A minibinder against the molybdopterin synthase sulfur carrier subunit

The binder covered a patch of strands and loops on the bacterial molybdopterin synthase sulfur carrier subunit, where aliphatic and aromatic side chains lay among acidic residues and arginines.

Target sequence: MVATLVGRSMMQIEVLLFASLKDLAQADRIAVELPEEASVSDLVEAISEQFPPLADRLPNTRVAVDDRFCSPDDRISAGSEVALIPPVSGG

Starting binder, 87 residues: SKAEQEEINKARAYMVFQLMIPMMQKEEAGTVTEAEVKEILEKAPEIIKTIRKKIKDKELAAKLIARLRKRLREFKKWAAEVRKANQ

Predicted complex (target, then binder):
């Protein structure tokens, strides 16, 4: 996979964290490296790789882009504000 | 400053969990009642008051309030369209 380090347009997406995700990352936000035109599902995978303490919580986490919940196939634009929303349902 | 950033983060979290998430949950469900719309919208004045009180940077506070108001208008439009579509 020689080309994986060359020729990709990359962007950095700021992701806001709340509740237990904030505690796990010990930060209010994280910066995630993504290819341009990446999907929401690509974002979740990148977070799992780049911020391992969050990985086990991601399957139950919702993604909001610019204040709207998104589907896994939705695309993320550079400059978008992303938030990870943990589940709020009682146990 | 770190203390100022903490207050901004708290106000933003308050807005997100008390207002944005309820709106997003209804949009995802694809349905909303008139009473639910009213209940959600009634929270906005207190949230706006909190943003003004806790965020000393007046330009930042105004930007957050403008963003919130835009989002509320979009939610109201969506709600009207959904009720119309359910006829």
């Amino acid at each position: 996979m020689v080309a994986t380090l060359v020729g990709r347009s990359m962007m950095q997406i700021e992701v806001l964290l709340f509740a237990s995700l904030k505690d796990l990352a010990q930060a209010d936000r994280i910066a995630v490296e993504l290819p341009e035109e990446a999907s929401v599902s690509d974002l979740v995978e990148a977070i799992s790789e780049q911020f391992p303490p969050l990985a086990d919580r991601l399957p139950n986490t919702r993604v909001a882009v610019d204040d709207r919940f998104c589907s896994p196939d939705d695309r993320i634009s550079a400059g978008s504000e992303v938030a990870l929303i943990p589940p709020v349902s009682g146990g | 400053s770190k203390a100022e950033q903490e207050e901004i983060n708290k106000a933003r979290a308050y807005m997100v969990f008390q207002l944005m998430i309820p709106m997003m949950q209804k949009e995802e469900a694809g349905t909303v009642t008139e009473a639910e719309v009213k209940e959600i919208l009634e929270k906005a004045p207190e949230i706006i008051k909190t943003i003004r009180k806790k965020i000393k940077d007046k330009e930042l506070a105004a930007k957050l309030i403008a963003r919130l108001r835009k989002r509320l208008r979009e939610f109201k439009k969506w709600a009207a369209e959904v009720r119309k579509a359910n006829q």

The target's nonpolar surface comprised Leu16, Ala64 and Ile85 on strands and Phe18 and Phe69 on loops. Helix 1 of the binder lay across these residues, while helix 3 met target Asp67, Arg68 and Glu81. All structures and changes in binding described here came from calculation, not experiment.

1. Ala13Glu/Phe17Ala, in helix 1, made predicted binding much stronger. Binder Glu13 exchanged alanine's contact with target Phe18 for one with Leu16 and a salt bridge to Arg29, despite the nearby Asp28. Ala17 still touched target Phe18. The binder shifted, bringing its Ile21 against Phe18 and its Arg12 to Glu14, while its Asn9 left Asp28. Either the new charge or the reduced bulk may have helped. This mutant became the parent sequence.

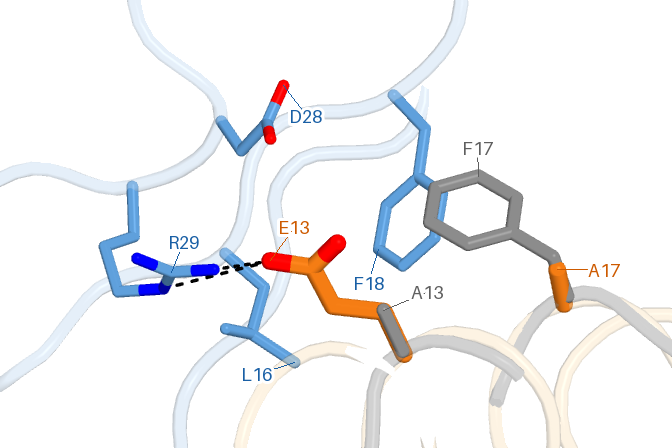
Ala13Glu/Phe17Ala near target Leu16, Phe18, Asp28 and Arg29, with the old binder laid onto the new pose, old side chains gray, new ones orange and target residues blue. In every panel, a dashed line is a polar contact in that particular model; the text goes by what most predictions agree on, which may be fewer bonds.

2. Glu13Lys/Arg71Val was strongly disfavored by the calculation, and the mutant could not be placed reliably. Lysine would bring a positive charge toward target Arg29, while valine in helix 3 could not reproduce arginine's hydrogen bond to the backbone of target Asp67.

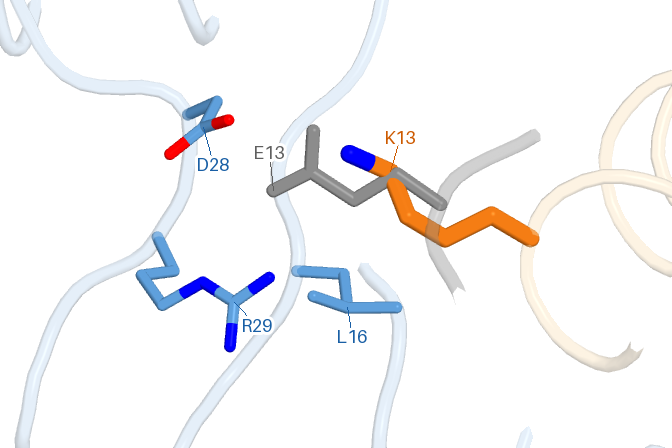
Glu13Lys beside target Leu16, Asp28 and Arg29.

3. Arg67Asn/Arg71Lys gave a far poorer predicted binder, with no dependable model of the complex. In the parent, binder Arg67 paired with target Asp67 and Glu81, and Arg71 lay against target Asp67 and Arg68. Shortening both side chains may have disrupted this network, even though lysine kept a charge.

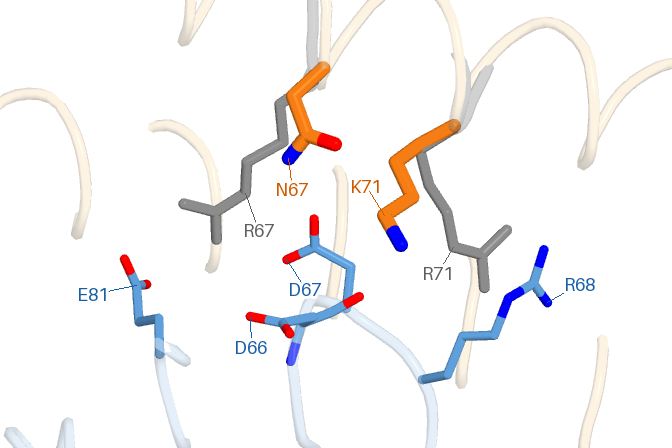
Arg67Asn/Arg71Lys laid onto the parent's pose, with target Asp66, Asp67, Arg68 and Glu81.

4. Glu13Val/Glu74Asn was predicted to impair binding severely. Binder Val13 still touched target Leu16 but made no salt bridge to Arg29, and Asn74 only grazed target Arg68, the former partner of Glu74. Losing ion pairs on both helices at once was a plausible cause.

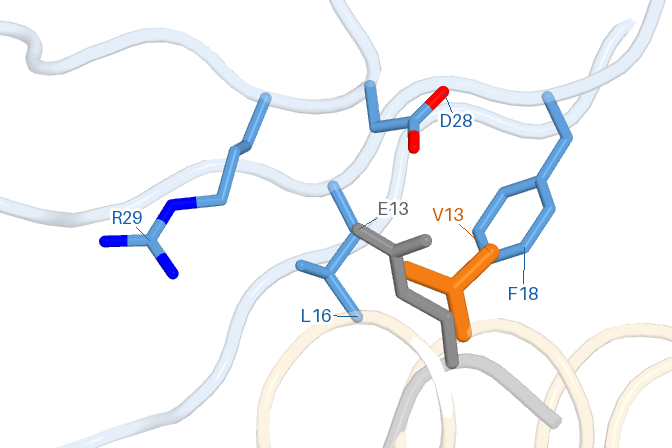
Glu13Val with target Leu16, Phe18, Asp28 and Arg29.

5. With Met20Arg/Ile21Phe, predicted binding was much weaker, and the binder's position was uncertain. Its Met20 had rested on target Asp67, and its Ile21 on Phe18 and Ile85. Arginine might have paired with the aspartate, but the two larger side chains may instead have crowded the interface.

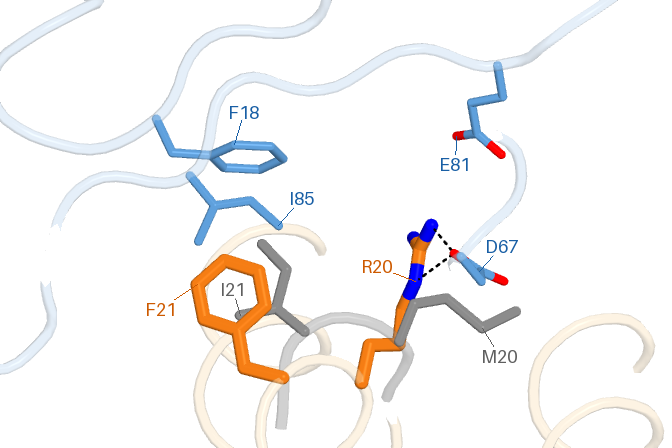
Met20Arg/Ile21Phe near target Phe18, Asp67, Glu81 and Ile85.

6. Met24Leu/Glu74Met was computed to be highly unfavorable and yielded no trustworthy arrangement. Binder Met24 had fitted among target Ala64, Asp67, Arg68 and Phe69, a contour that branched leucine may follow less readily. Methionine at binder position 74 also removed the charge that had paired with Arg68.

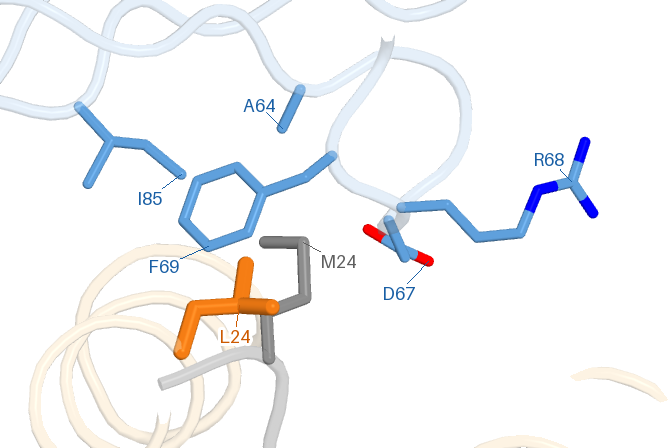
Met24Leu among target Ala64, Asp67, Arg68, Phe69 and Ile85.

7. Glu28Ser/Pro45Gly was favored by the calculation. Binder Ser28 replaced a salt bridge to target Arg62 with a hydrogen bond and stayed against Phe69. Position 45, in helix 2, had no lasting target contact before or after. A compact polar group may suit this site, although the glycine could also have contributed. Both mutations entered the parent sequence.

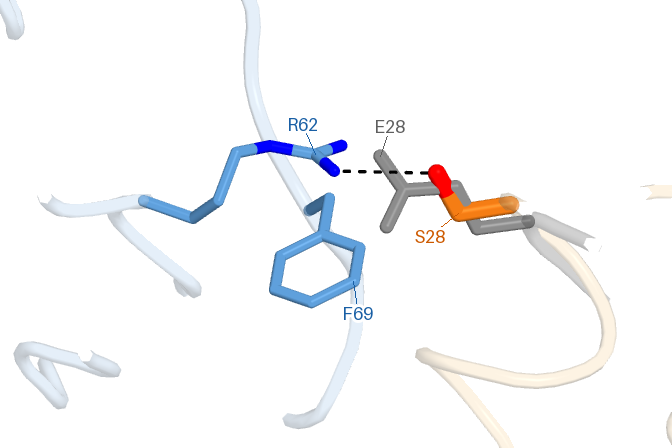
Glu28Ser beside target Arg62 and Phe69.

8. Glu13Asp/Ile21Ser weakened predicted binding greatly. Binder Asp13 retained the contact with target Leu16 and the salt bridge to Arg29, whereas Ser21 lost target Phe18 and scarcely reached Ile85. The missing nonpolar contact seemed the likelier cause, but the two effects were not separated.

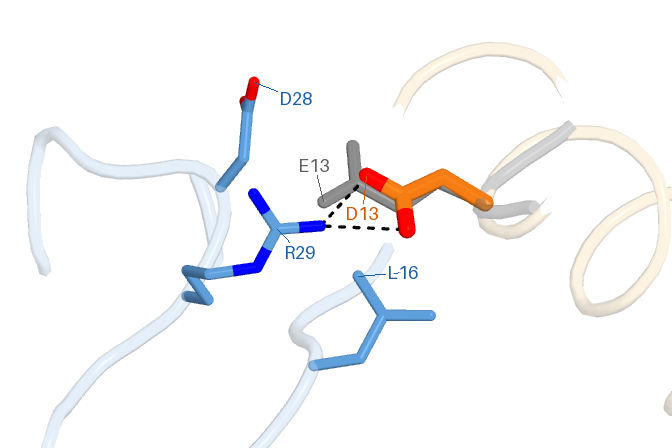
Glu13Asp with target Leu16, Asp28 and Arg29.

9. The Met20Ile/Ser28Val mutant was a poorer predicted binder. Its Ile20 still met target Asp67 and its Val28 still met Phe69, but the hydrogen bond to target Arg62 was gone. Loss of the hydroxyl, or branching at position 20, could account for the decline.

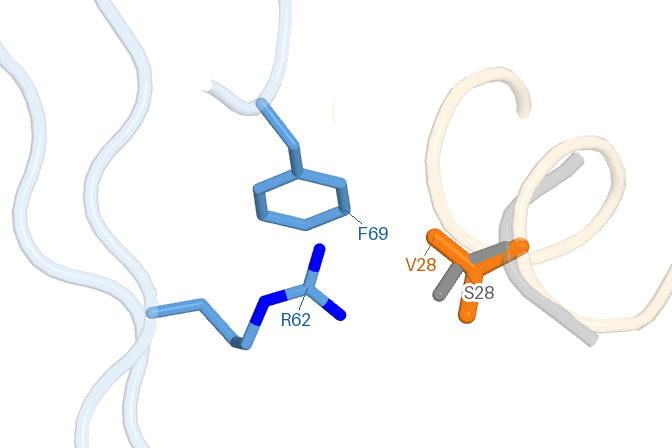
Ser28Val next to target Arg62 and Phe69.

10. Met20His/Gln25Tyr was predicted to impair binding. Binder His20 remained against target Asp67, and Tyr25 added target Ile85 and Val88 to glutamine's contact with Phe69. The contacts thus broadened and did not explain the result.

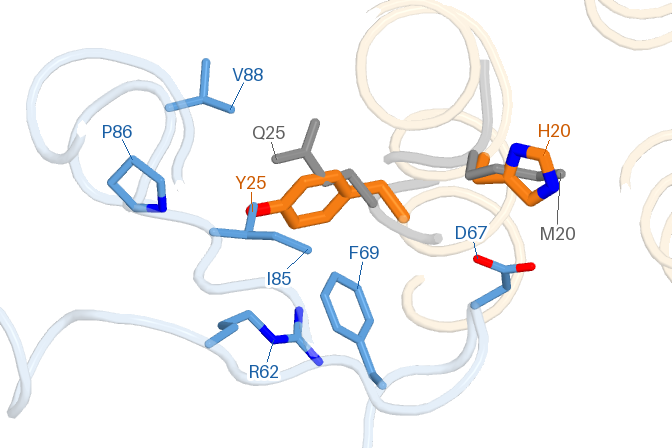
Met20His/Gln25Tyr with target Arg62, Asp67, Phe69, Ile85, Pro86 and Val88.

11. Leu41Glu/Lys77Glu was predicted to improve binding. Neither position, in binder helices 2 and 3 respectively, made persistent contact with the target in either form. The added negative charge may have acted at long range or on the binder's own fold. The parent sequence took up both mutations.

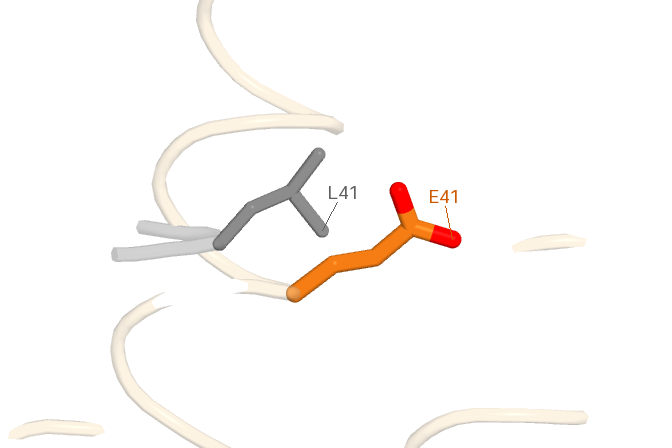
Leu41Glu, with no target residue close enough to be drawn.

12. The calculation strongly disfavored Glu6Lys/Arg12Ile and did not settle on a binding mode. In the parent, binder Glu6 formed a salt bridge with target Arg29, and Arg12 bridged target Glu14 and Glu81. Reversing one charge and deleting the other probably spoiled the electrostatic match at this end of helix 1.

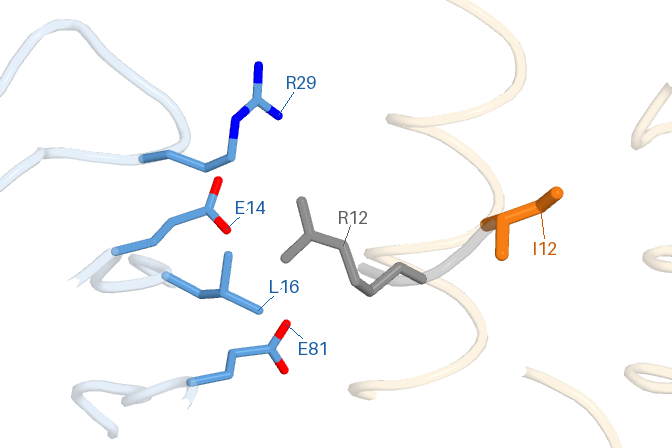
Arg12Ile laid onto the parent's pose, with target Glu14, Leu16, Arg29 and Glu81.

13. Glu13Met/Arg67Pro left predicted binding essentially unchanged. Binder Met13 gave up the salt bridge to target Arg29 but lay against Leu16, Phe18 and Asp28, while Pro67 kept neither of arginine's ion pairs. Binder Arg12 switched from target Glu14 to Asp67, and Asn9 gained a backbone hydrogen bond with target Arg29. These new contacts may have offset the losses. The parent sequence was retained.

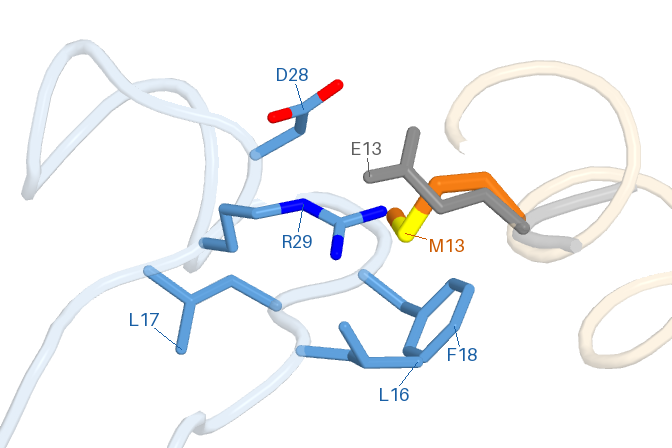
Glu13Met among target Leu16, Leu17, Phe18, Asp28 and Arg29.

14. Arg12Thr/Glu13Ile produced a much poorer predicted binder whose placement was unreliable. Neither new side chain could form the parent's salt bridges to target Glu14, Glu81 and Arg29. Adjacent beta-branched residues may also have destabilized helix 1.

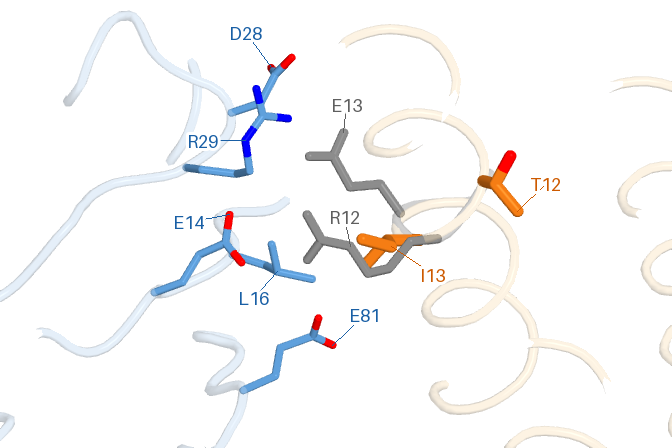
Arg12Thr/Glu13Ile superimposed on the parent's pose, with target Glu14, Leu16, Asp28, Arg29 and Glu81.

15. For Ile21Phe/Glu27Thr, predicted binding was far weaker, and no convincing complex emerged. Binder Glu27 had only brushed target Arg68, so suspicion fell on the rigid ring replacing Ile21 against target Phe18 and Ile85. Mutant 5 agreed with this reading, although it too carried a second mutation.

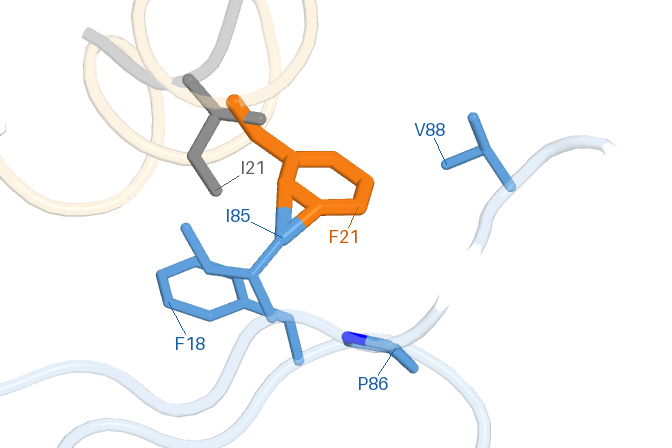
Ile21Phe near target Phe18, Ile85, Pro86 and Val88.

16. Arg12Asn/Arg67Trp was computed to be very unfavorable, leaving the binder's orientation in doubt. It removed both arginines that paired with target Glu14, Asp67 and Glu81. Binder Arg12 had apparently covered for the loss of Arg67 in mutant 13, which a short, neutral asparagine was unlikely to do.

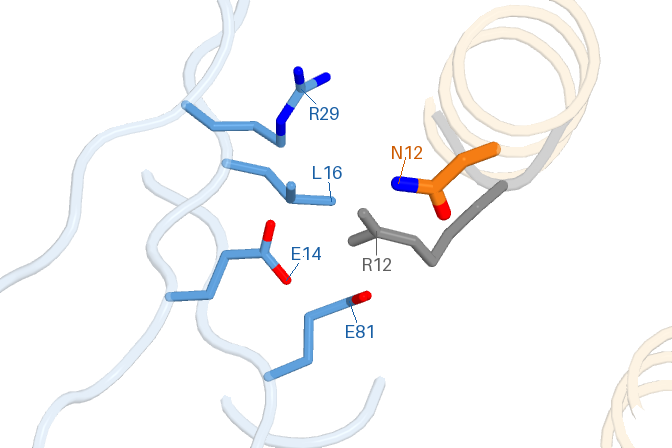
Arg12Asn laid onto the parent's pose, beside target Glu14, Leu16, Arg29 and Glu81.

17. Ala17Val/Met24Arg sharply reduced predicted binding, and its contacts could not be assigned with confidence. Valine added bulk where binder Ala17 met target Phe18. Arginine would put a charge into methionine's snug site by target Ala64 and Phe69, where Arg68 might repel it.

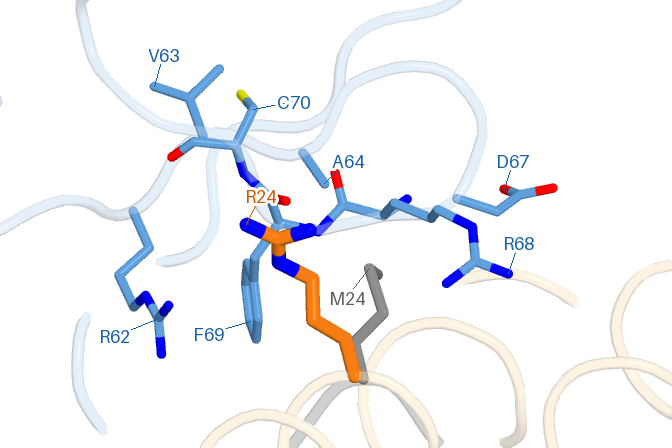
Met24Arg among target Arg62, Ala64, Asp67, Arg68 and Phe69.

18. Ile21Ser/Met24Tyr was heavily disfavored by the calculation, with no well-defined bound structure. Serine withdrew nonpolar surface from target Phe18 and Ile85, and tyrosine may have been too broad for the space that binder Met24 had filled.

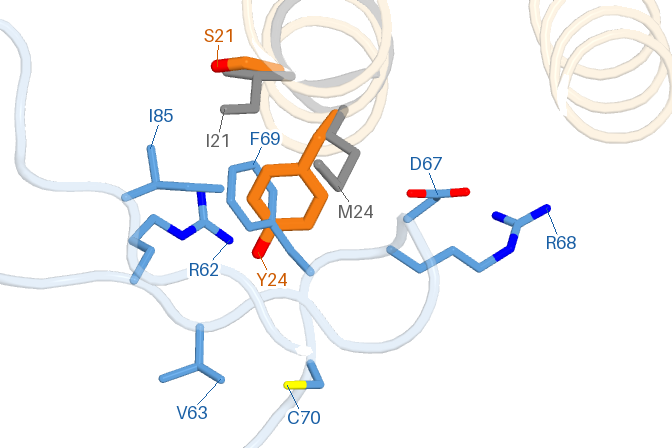
Ile21Ser/Met24Tyr superimposed on the parent's pose, with target Arg62, Asp67, Arg68, Phe69 and Ile85.

The best design was mutant 11, which carried Ala13Glu/Phe17Ala/Glu28Ser/Leu41Glu/Pro45Gly/Lys77Glu. It was a far better predicted binder than the starting sequence, and its interface was modelled with confidence.

Final sequence: SKAEQEEINKAREYMVAQLMIPMMQKESAGTVTEAEVKEIEEKAGEIIKTIRKKIKDKELAAKLIARLRKRLREFKEWAAEVRKANQ

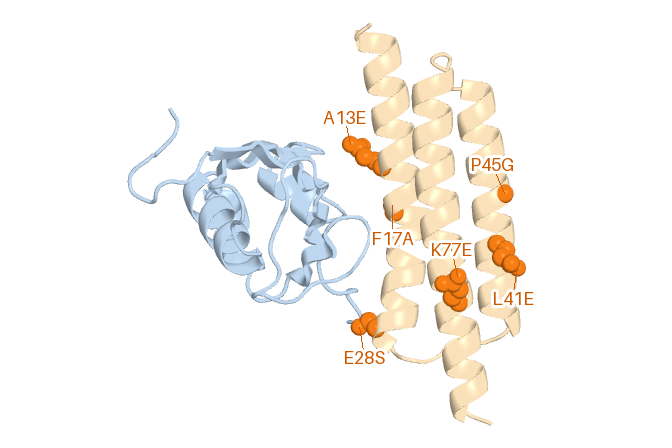
The final complex, with the target pale blue, the binder pale orange and side chains that differ from the start as orange spheres.

The predictions favored a binder with a closely fitted nonpolar face on helix 1: Val16 and a small Ala17 against target Phe18, Ile21 against Phe18 and Ile85, and flexible methionines at 20 and 24 against the target loop from Asp67 to Phe69. Around this face they favored complementary polar groups, with binder Arg12 at target Glu14 and Glu81, Glu6 and Glu13 at Arg29, Ser28 at Arg62, Arg71 at the Asp67 backbone, and Glu74 at Arg68. The salt bridges of binder Glu13 and Arg67 were dispensable in one mutant that formed other contacts.

Because mutations came in pairs, each single-position preference remained an inference. On that basis, the changes to avoid in the binder were aromatic or small polar residues at 21, branched, aromatic or charged residues at 24, loss of arginine at 12 or 71, and loss of the acid at 74.